Fitting a nanobody to a helix and strand of a DUF5615 protein

A binder at this site had to cover greasy side chains without stranding the charged groups beside them. The target, a DUF5615 domain-containing protein from Bacteroidota, presented a helix with F63, L64 and L65 set between acidic D58 and D61 at one end and Q66 and the loop residue K67 at the other. Nearby, a strand carried Y117, K118 and P119 toward the terminal N120. All structures and binding outcomes here were computed predictions, with no experimental measurements behind them.

Target sequence: MKALCDVHIAFKVVYFLQKNGIETKHVNELPNGCFTADPEICDFADQGDYVMITKDADFLDSFLLQKSPRKLLKINLGNITTSRLIAILEENIDYLKSFFETNEGCIEIYSDRIFAYKPN

Starting nanobody sequence: QVQLVESGGGLVQAGGSLRLSCAASGFTSPILATYWYRQAPGKEREWVAAITVRSGATRYADSVKGRFTISRDNAKNTVYLQMNSLKPEDTAVYYCNVLTVDSGGYFDEYWGQGTQVTVSA

Here is the predicted structure of the unmutated complex.
């Protein structure tokens, strides 16, 4: 599993994922940084087989309408602390790794549930 | 029971307008997106337009951009396709397609029976 965190994901999350053996980049590391257009982010993620990690509904819309990015983790937790986000990721990290190592698709994380969407 | 009911097709002269409806009922899993497809005689089915349920994001095939508008009425669980400036080339059976997920998390698709649109010169 490899991960690409969008601009709204704190670098502490990048560090956490790296500690769990997940090669992780942040959108700010791309040539245009935080100004990188969504289609370019999706292309980068798909070319490198990254799971796009985001809070932004535009990536879910792109996943549904354009089938890109091929691997998406959508965070639906509202305005929580970075420490709380890391705790939730830690609780689910083995499931996330297993899912994205064997599937293209989308996982949505809510405070009380997770949804998974797989192409046939 | 899951049902998709398409309506609004018919015969219209070139330059005219039609509004298609796709009413969805009986779904137990969340609907993620709704698509319109069309199939002209002797041709493969082609995608026309799509809308996502949660954000209302839309996309259109190049052949219909600026003429067709997809929209959703959340209260009625109904998706519409407003077709303006119709051309004889738009003649086809129009199909509603709904994307949802099954209990295993796989994408599941439901299709309507189709509604005929005929545009005369």
């Amino acid at each position: 599993m490899k991960a690409l965190c969008d601009v709204h994901i704190a670098f502490k999350v990048v560090y956490f994922l790296q500690k769990n053996g997940i090669e992780t980049k942040h959108v700010n590391e791309l040539p245009n940084g935080c100004f990188t257009a969504d289609p370019e982010i999706c292309d980068f993620a798909d070319q490198g087989d990254y799971v796009m990690i985001t809070k932004d509904a535009d990536f879910l819309d792109s996943f549904l309408l354009q089938k890109s990015p091929r691997k998406l983790l959508k965070i639906n937790l509202g305005n929580i602390t970075t420490s709380r986000l890391i705790a939730i990721l830690e609780e689910n990290i083995d499931y996330l790794k297993s899912f994205f190592e064997t599937n293209e698709g989308c996982i949505e994380i809510y405070s009380d549930r997770i949804f998974a969407y797989k192409p046939n | 029971q899951v049902q998709l009911v398409e309506s609004g097709g018919g015969l219209v002269q070139a330059g005219g307008s039609l509004r298609l409806s796709c009413a969805a009922s009986g779904f137990t899993s969340p609907i993620l997106a709704t698509y319109w497809y069309r199939q002209a005689p002797g041709k493969e089915r082609e995608w026309v337009a799509a809308i996502t349920v949660r954000s209302g994001a839309t996309r259109y095939a190049d052949s219909v951009k600026g003429r067709f508008t997809i929209s959703r009425d959340n209260a009625k669980n109904t998706v519409y396709l407003q077709m303006n400036s119709l051309k004889p080339e738009d003649t086809a059976v129009y199909y509603c397609n709904v994307l949802t997920v099954d209990s295993g998390g796989y994408f599941d698709e439901y299709w309507g029976q189709g509604t005929q649109v005929t545009v005369s010169a």

Numbering runs sequentially along each chain, not by an antibody scheme. In the starting model, the binder's CDR1 touched target L64 and Y117, CDR2 lay against the helix, and CDR3 formed backbone hydrogen bonds with target K118. Each mutant was made from, and compared with, the best design so far, called the template.

A57I was worth a look, because it was predicted to impair binding severely. The CDR2 alanine had rested against target D61, whereas the mutant could not be placed reliably on the target. A branched hydrocarbon may have been too bulky so close to a carboxylate.

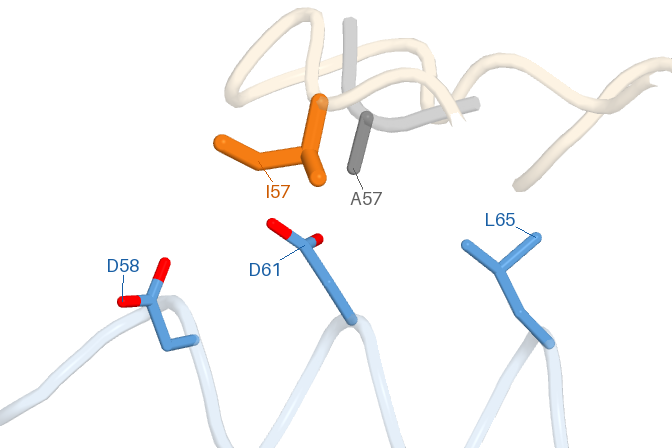
Binder replacement A57I near target D58, D61 and L65, with the old side chain in gray, the new one in orange and target residues in blue. The close-ups each come from a single predicted structure, whose polar contacts are dashed; the text counts only contacts that most of the models share.

For predicted binding, L99T/G104S was detrimental. In CDR3, L99 had only grazed target L64, as G104 had target K118, and neither new residue held a steady contact. Such faint contacts explained little, though lost hydrophobic bulk or lost glycine flexibility could have mattered.

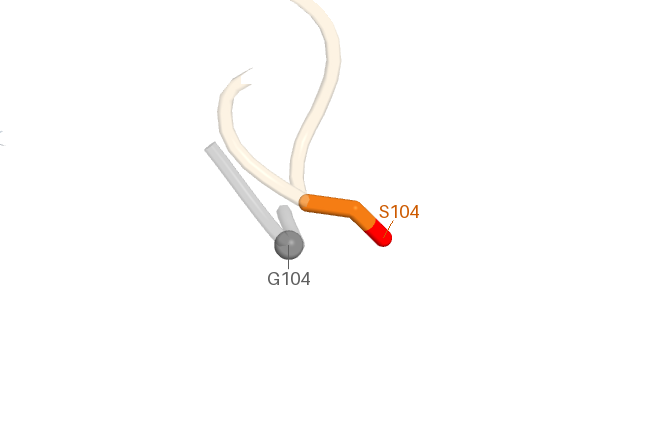
Binder replacement G104S, with no target residue close enough to be drawn.

L32G/Y35S rendered the binder far less potent in the prediction. In CDR1, L32 had leaned on target L64 and Y117, while Y35 had hydrogen bonded to the backbone of target L64. No dependable binding arrangement emerged for the mutant. Shrinking two large side chains at once may have hollowed out this face, but their effects could not be separated.

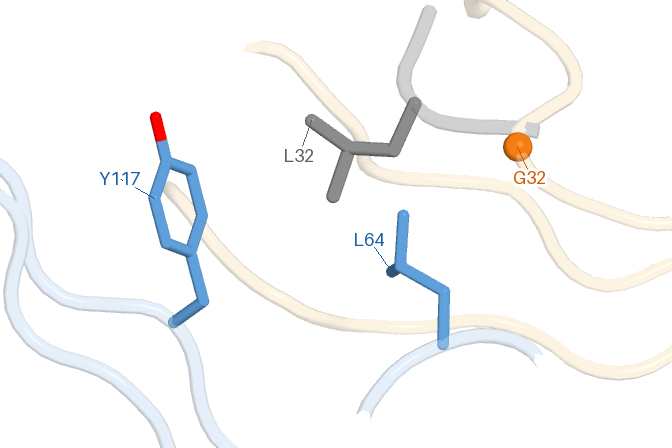
Binder replacement L32G beside target L64 and Y117.

The R54L mutant probably bound the target worse, according to the model. The CDR2 arginine had made a salt bridge with target E108 and a hydrogen bond to target Y110. Leucine could supply neither and found no lasting contact of its own, which plausibly explained the loss.

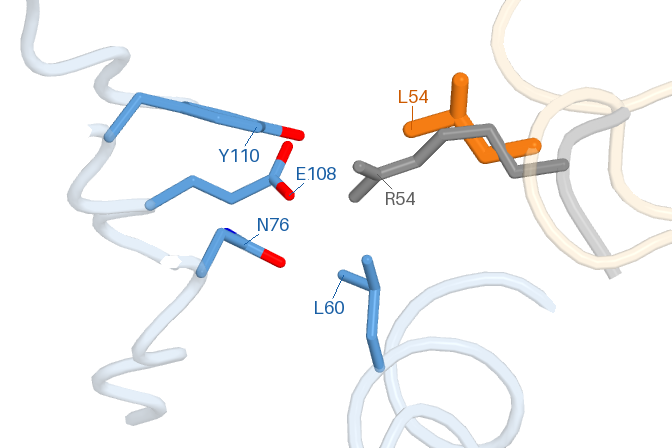
Binder replacement R54L with target L60, N76, E108 and Y110.

It seemed that Y35R/A50P, when placed in the template, was strongly unfavorable to predicted binding. Binder Y35 had bonded to the backbone of target L64, and A50 in CDR2 had brushed target L65. The mutant gave no trustworthy complex. A charge beside these leucines, or a proline distorting the binder's backbone, could each have been responsible.

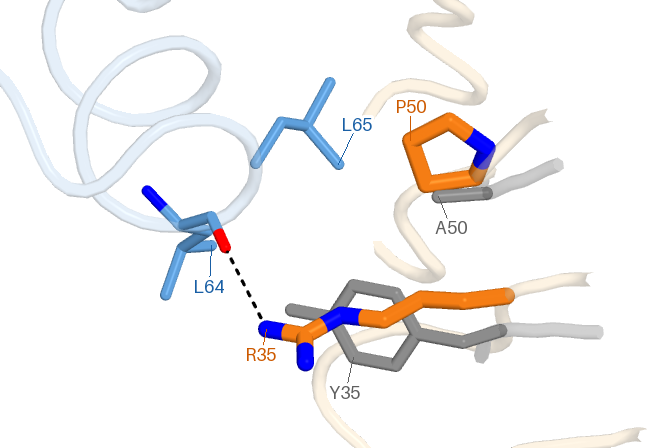
Binder replacements Y35R/A50P near target L64 and L65.

Applied to this binder, T52H/A57R was predicted to be highly detrimental. In CDR2, T52 had hydrogen bonded to target D61 and nestled against D61, L64 and L65, with binder A57 also touching that aspartate. The mutant's position on the target was uncertain. Although arginine could in principle pair with an aspartate, two larger residues probably crowded this spot.

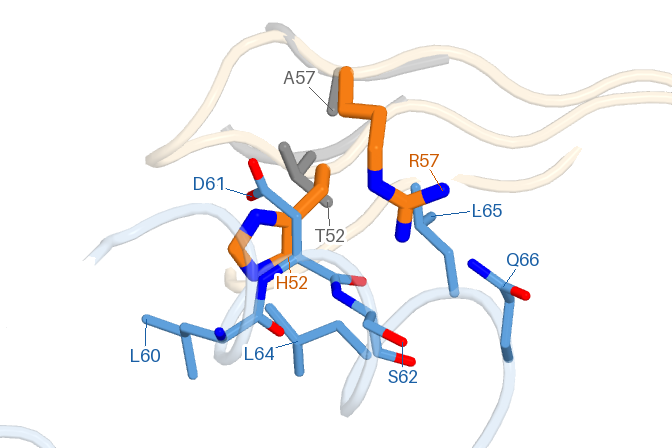
Binder replacements T52H/A57R laid onto the earlier design's pose, with target L60, D61, S62, L64, L65 and Q66.

T52N deserved a look, because it improved predicted binding. Asparagine kept the hydrogen bond to target D61 and the contact with L65. Elsewhere, binder Y35 and A50 settled against target L65, and binder R59 gained a hydrogen bond to the backbone of target D58. In exchange, binder L32 lost its packing and R54 its salt bridge. A compact polar residue apparently let CDR2 sit differently on the helix, and this mutant became the template.

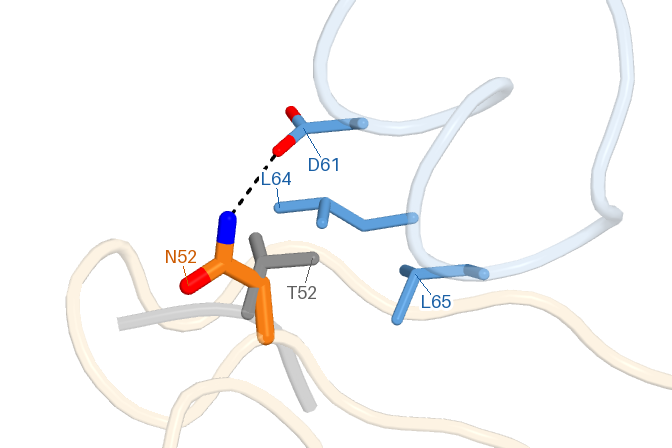
Binder replacement T52N with target D61, L64 and L65.

For computed binding, N52T/Y106D was very detrimental. Restoring threonine brought back the salt bridge from binder R54 but undid the new contacts with target L65 and D58. In CDR3, D106 touched target K118 as the tyrosine had, and added a salt bridge to it. The reversal likely explained part of the drop, leaving the aspartate's share unclear. Extra salt bridges did not guarantee a better prediction.

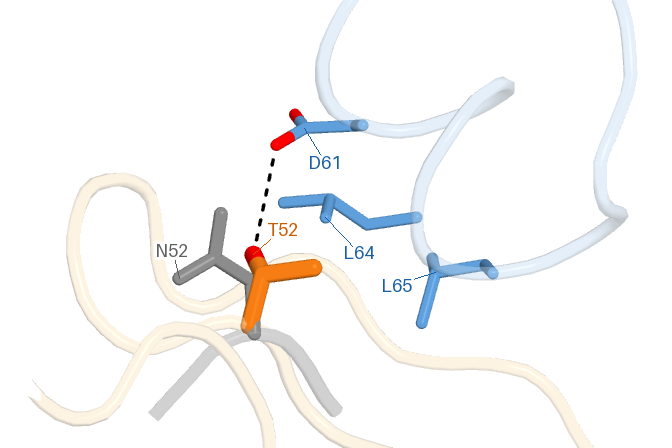
Binder replacement N52T with target D61, L64 and L65.

F107L/E109D made the binder more potent in the model. In CDR3, L107 retained the phenylalanine's contacts with target F63, Y117 and K118, including the backbone hydrogen bond to K118, but gave up P119. Binder E109 had formed a salt bridge with target K67, which the shorter D109 scarcely reached. These contacts did not explain the gain, although leucine may have fitted the hydrophobic patch more comfortably. Both replacements were carried forward.

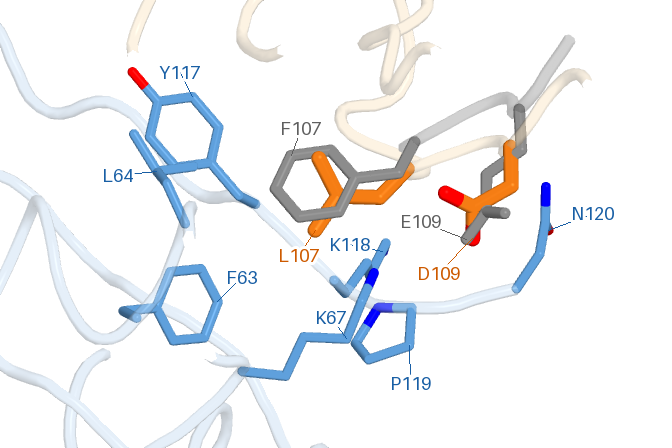
Binder replacements F107L/E109D with target F63, L64, K67, Y117, K118, P119 and N120.

The Y35V/Y106G mutant probably bound better, going by the prediction. Binder V35 lost the tyrosine's hydrogen bond to target L64 and only skimmed L65, while binder G106 kept little of the former packing on target K118 and N120. However, framework W47 now hydrogen bonded to the backbone of target L65, binder R59 bonded to target S62, and binder L99 met target L64. Some packing by binder A57 and R59 disappeared. Removing the two rings may have let neighboring residues seat better, and the pair entered the template together.

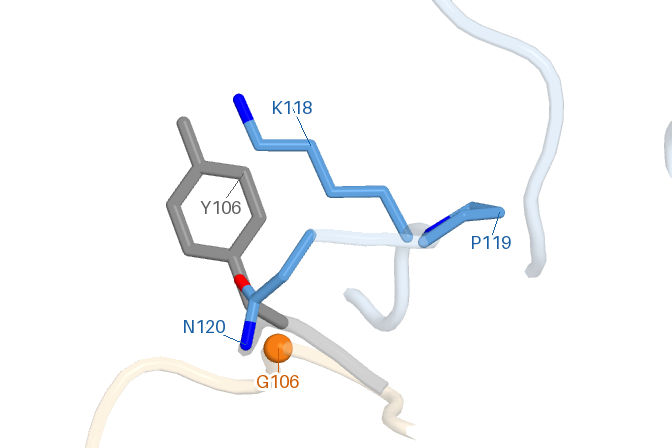
Binder replacement Y106G beside target K118, P119 and N120.

It seemed that A50G/G105W, placed in the template, was inconsequential for modelled binding. Binder G50 largely let go of target L65. Binder W105 preserved the glycine's backbone bond to target K118 and added packing against F115 and Y117. With further contacts gained and lost along the helix, the changes may have cancelled out. The template stayed as it was.

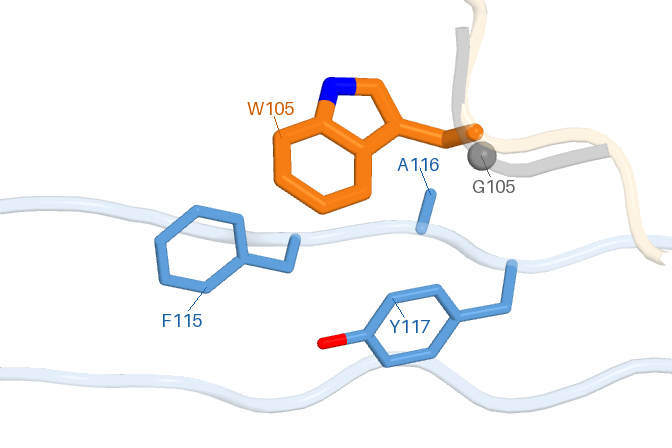
Binder replacement G105W with target F115, A116 and Y117.

Applied to this binder, L107T/D109K was predicted to be severely detrimental. In the template, L107 covered target F63 and Y117 and made backbone bonds with K118 and N120, while binder D109 by now formed a salt bridge with target K67. Threonine offered just a hydrogen bond to the backbone of target K118, and the new lysine lay against target N120. Binder D102 and D108 also lost their hydrogen bonds to that residue. Reduced hydrophobic cover and the charge reversal were both plausible causes.

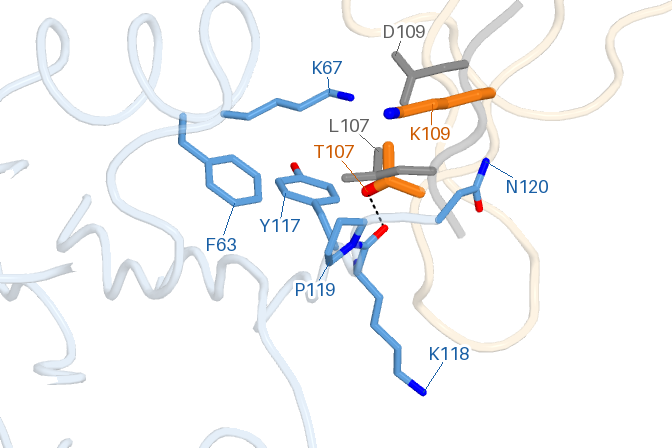
Binder replacements L107T/D109K with target F63, K67, Y117, K118, P119 and N120.

G105R/L107I merited a look, because it greatly weakened predicted binding. Both positions kept their backbone hydrogen bonds, and the arginine added contacts with target F115, A116 and Y117. Isoleucine, however, no longer reached target F63. Like threonine, it branches next to the backbone, a shape that may have suited this patch poorly, though a penalty from the arginine could not be excluded.

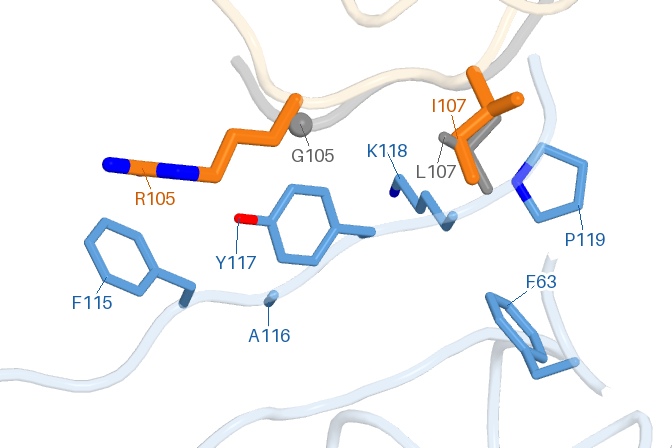
Binder replacements G105R/L107I with target F63, F115, A116, Y117, K118 and P119.

For expected binding, G106S/D109W was neutral. Serine, like glycine, hardly touched target K118 and N120. Tryptophan traded the salt bridge with target K67 for packing on K67 and P119, and binder D102 lost its bond to target N120. The new packing may have offset the lost polar contacts, and neither replacement was kept.

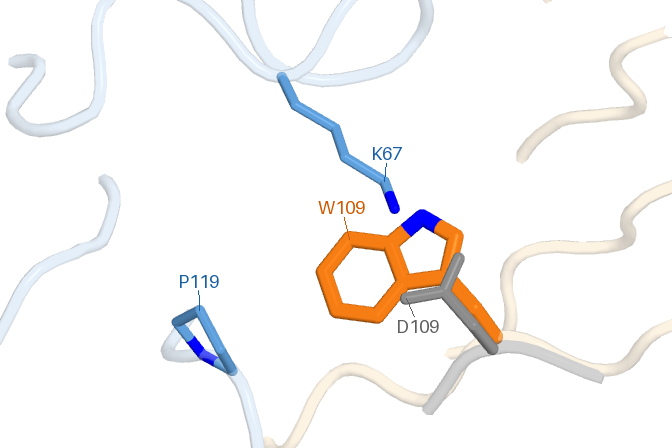
Binder replacement D109W beside target K67 and P119.

L32M/R59S left the binder much less potent in the calculation. Methionine lay against target L64, which the template's leucine had only brushed. Serine kept the arginine's hydrogen bond to target Q66 but lost those to S62 and the backbone of D58. Losing that reach along the helix was the likelier cause, although neither replacement was tested alone.

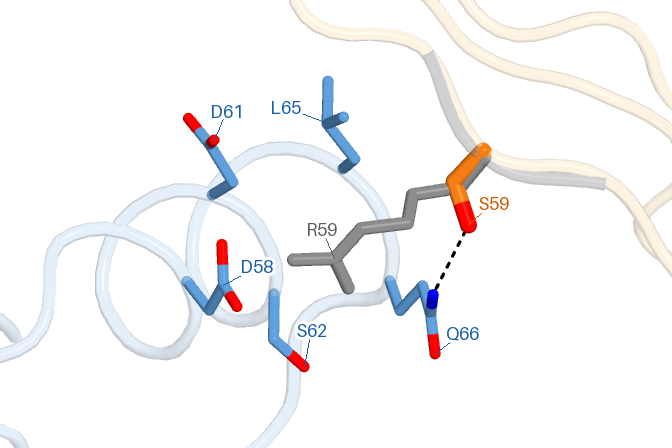
Binder replacement R59S with target D58, D61, S62, L65 and Q66.

The best design overall carried Y35V/T52N/Y106G/F107L/E109D. It had a confidently modelled interface and was predicted to bind far better than the starting nanobody.

Final sequence: QVQLVESGGGLVQAGGSLRLSCAASGFTSPILATVWYRQAPGKEREWVAAINVRSGATRYADSVKGRFTISRDNAKNTVYLQMNSLKPEDTAVYYCNVLTVDSGGGLDDYWGQGTQVTVSA

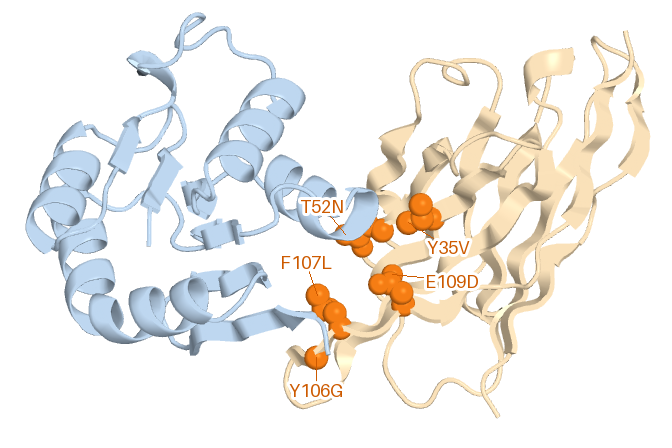
The whole final complex, with the target in pale blue, the binder in pale orange and side chains that differ from the start as orange spheres.

Along the target's helix, the predictions favored a compact polar residue at binder position 52, with asparagine bonding to target D61, and a long hydrogen bond donor at 59, with arginine spanning target D58, S62 and Q66. Binder W47, A50 and L99 supplied the surrounding contacts with target L64, L65 and Q66. Small residues at binder positions 35 and 106 were favored when valine and glycine came as a pair.

Along the strand, they favored backbone pairing from binder positions 105 and 107 to target K118, with a leucine at 107 reaching both target F63 and Y117. Binder V101 added cover on target Y117, and binder D102 and D108 held target N120. Binder position 109 appeared to accept either an acid or an aromatic ring against target K67.

The changes to avoid, mostly inferred from paired replacements, were bulk at binder position 57, leucine at 54, a short side chain at 59, threonine or isoleucine at 107, and a positive charge at 109. Throughout, the predictions appeared to reward a good fit across helix and strand more than additional contacts for their own sake.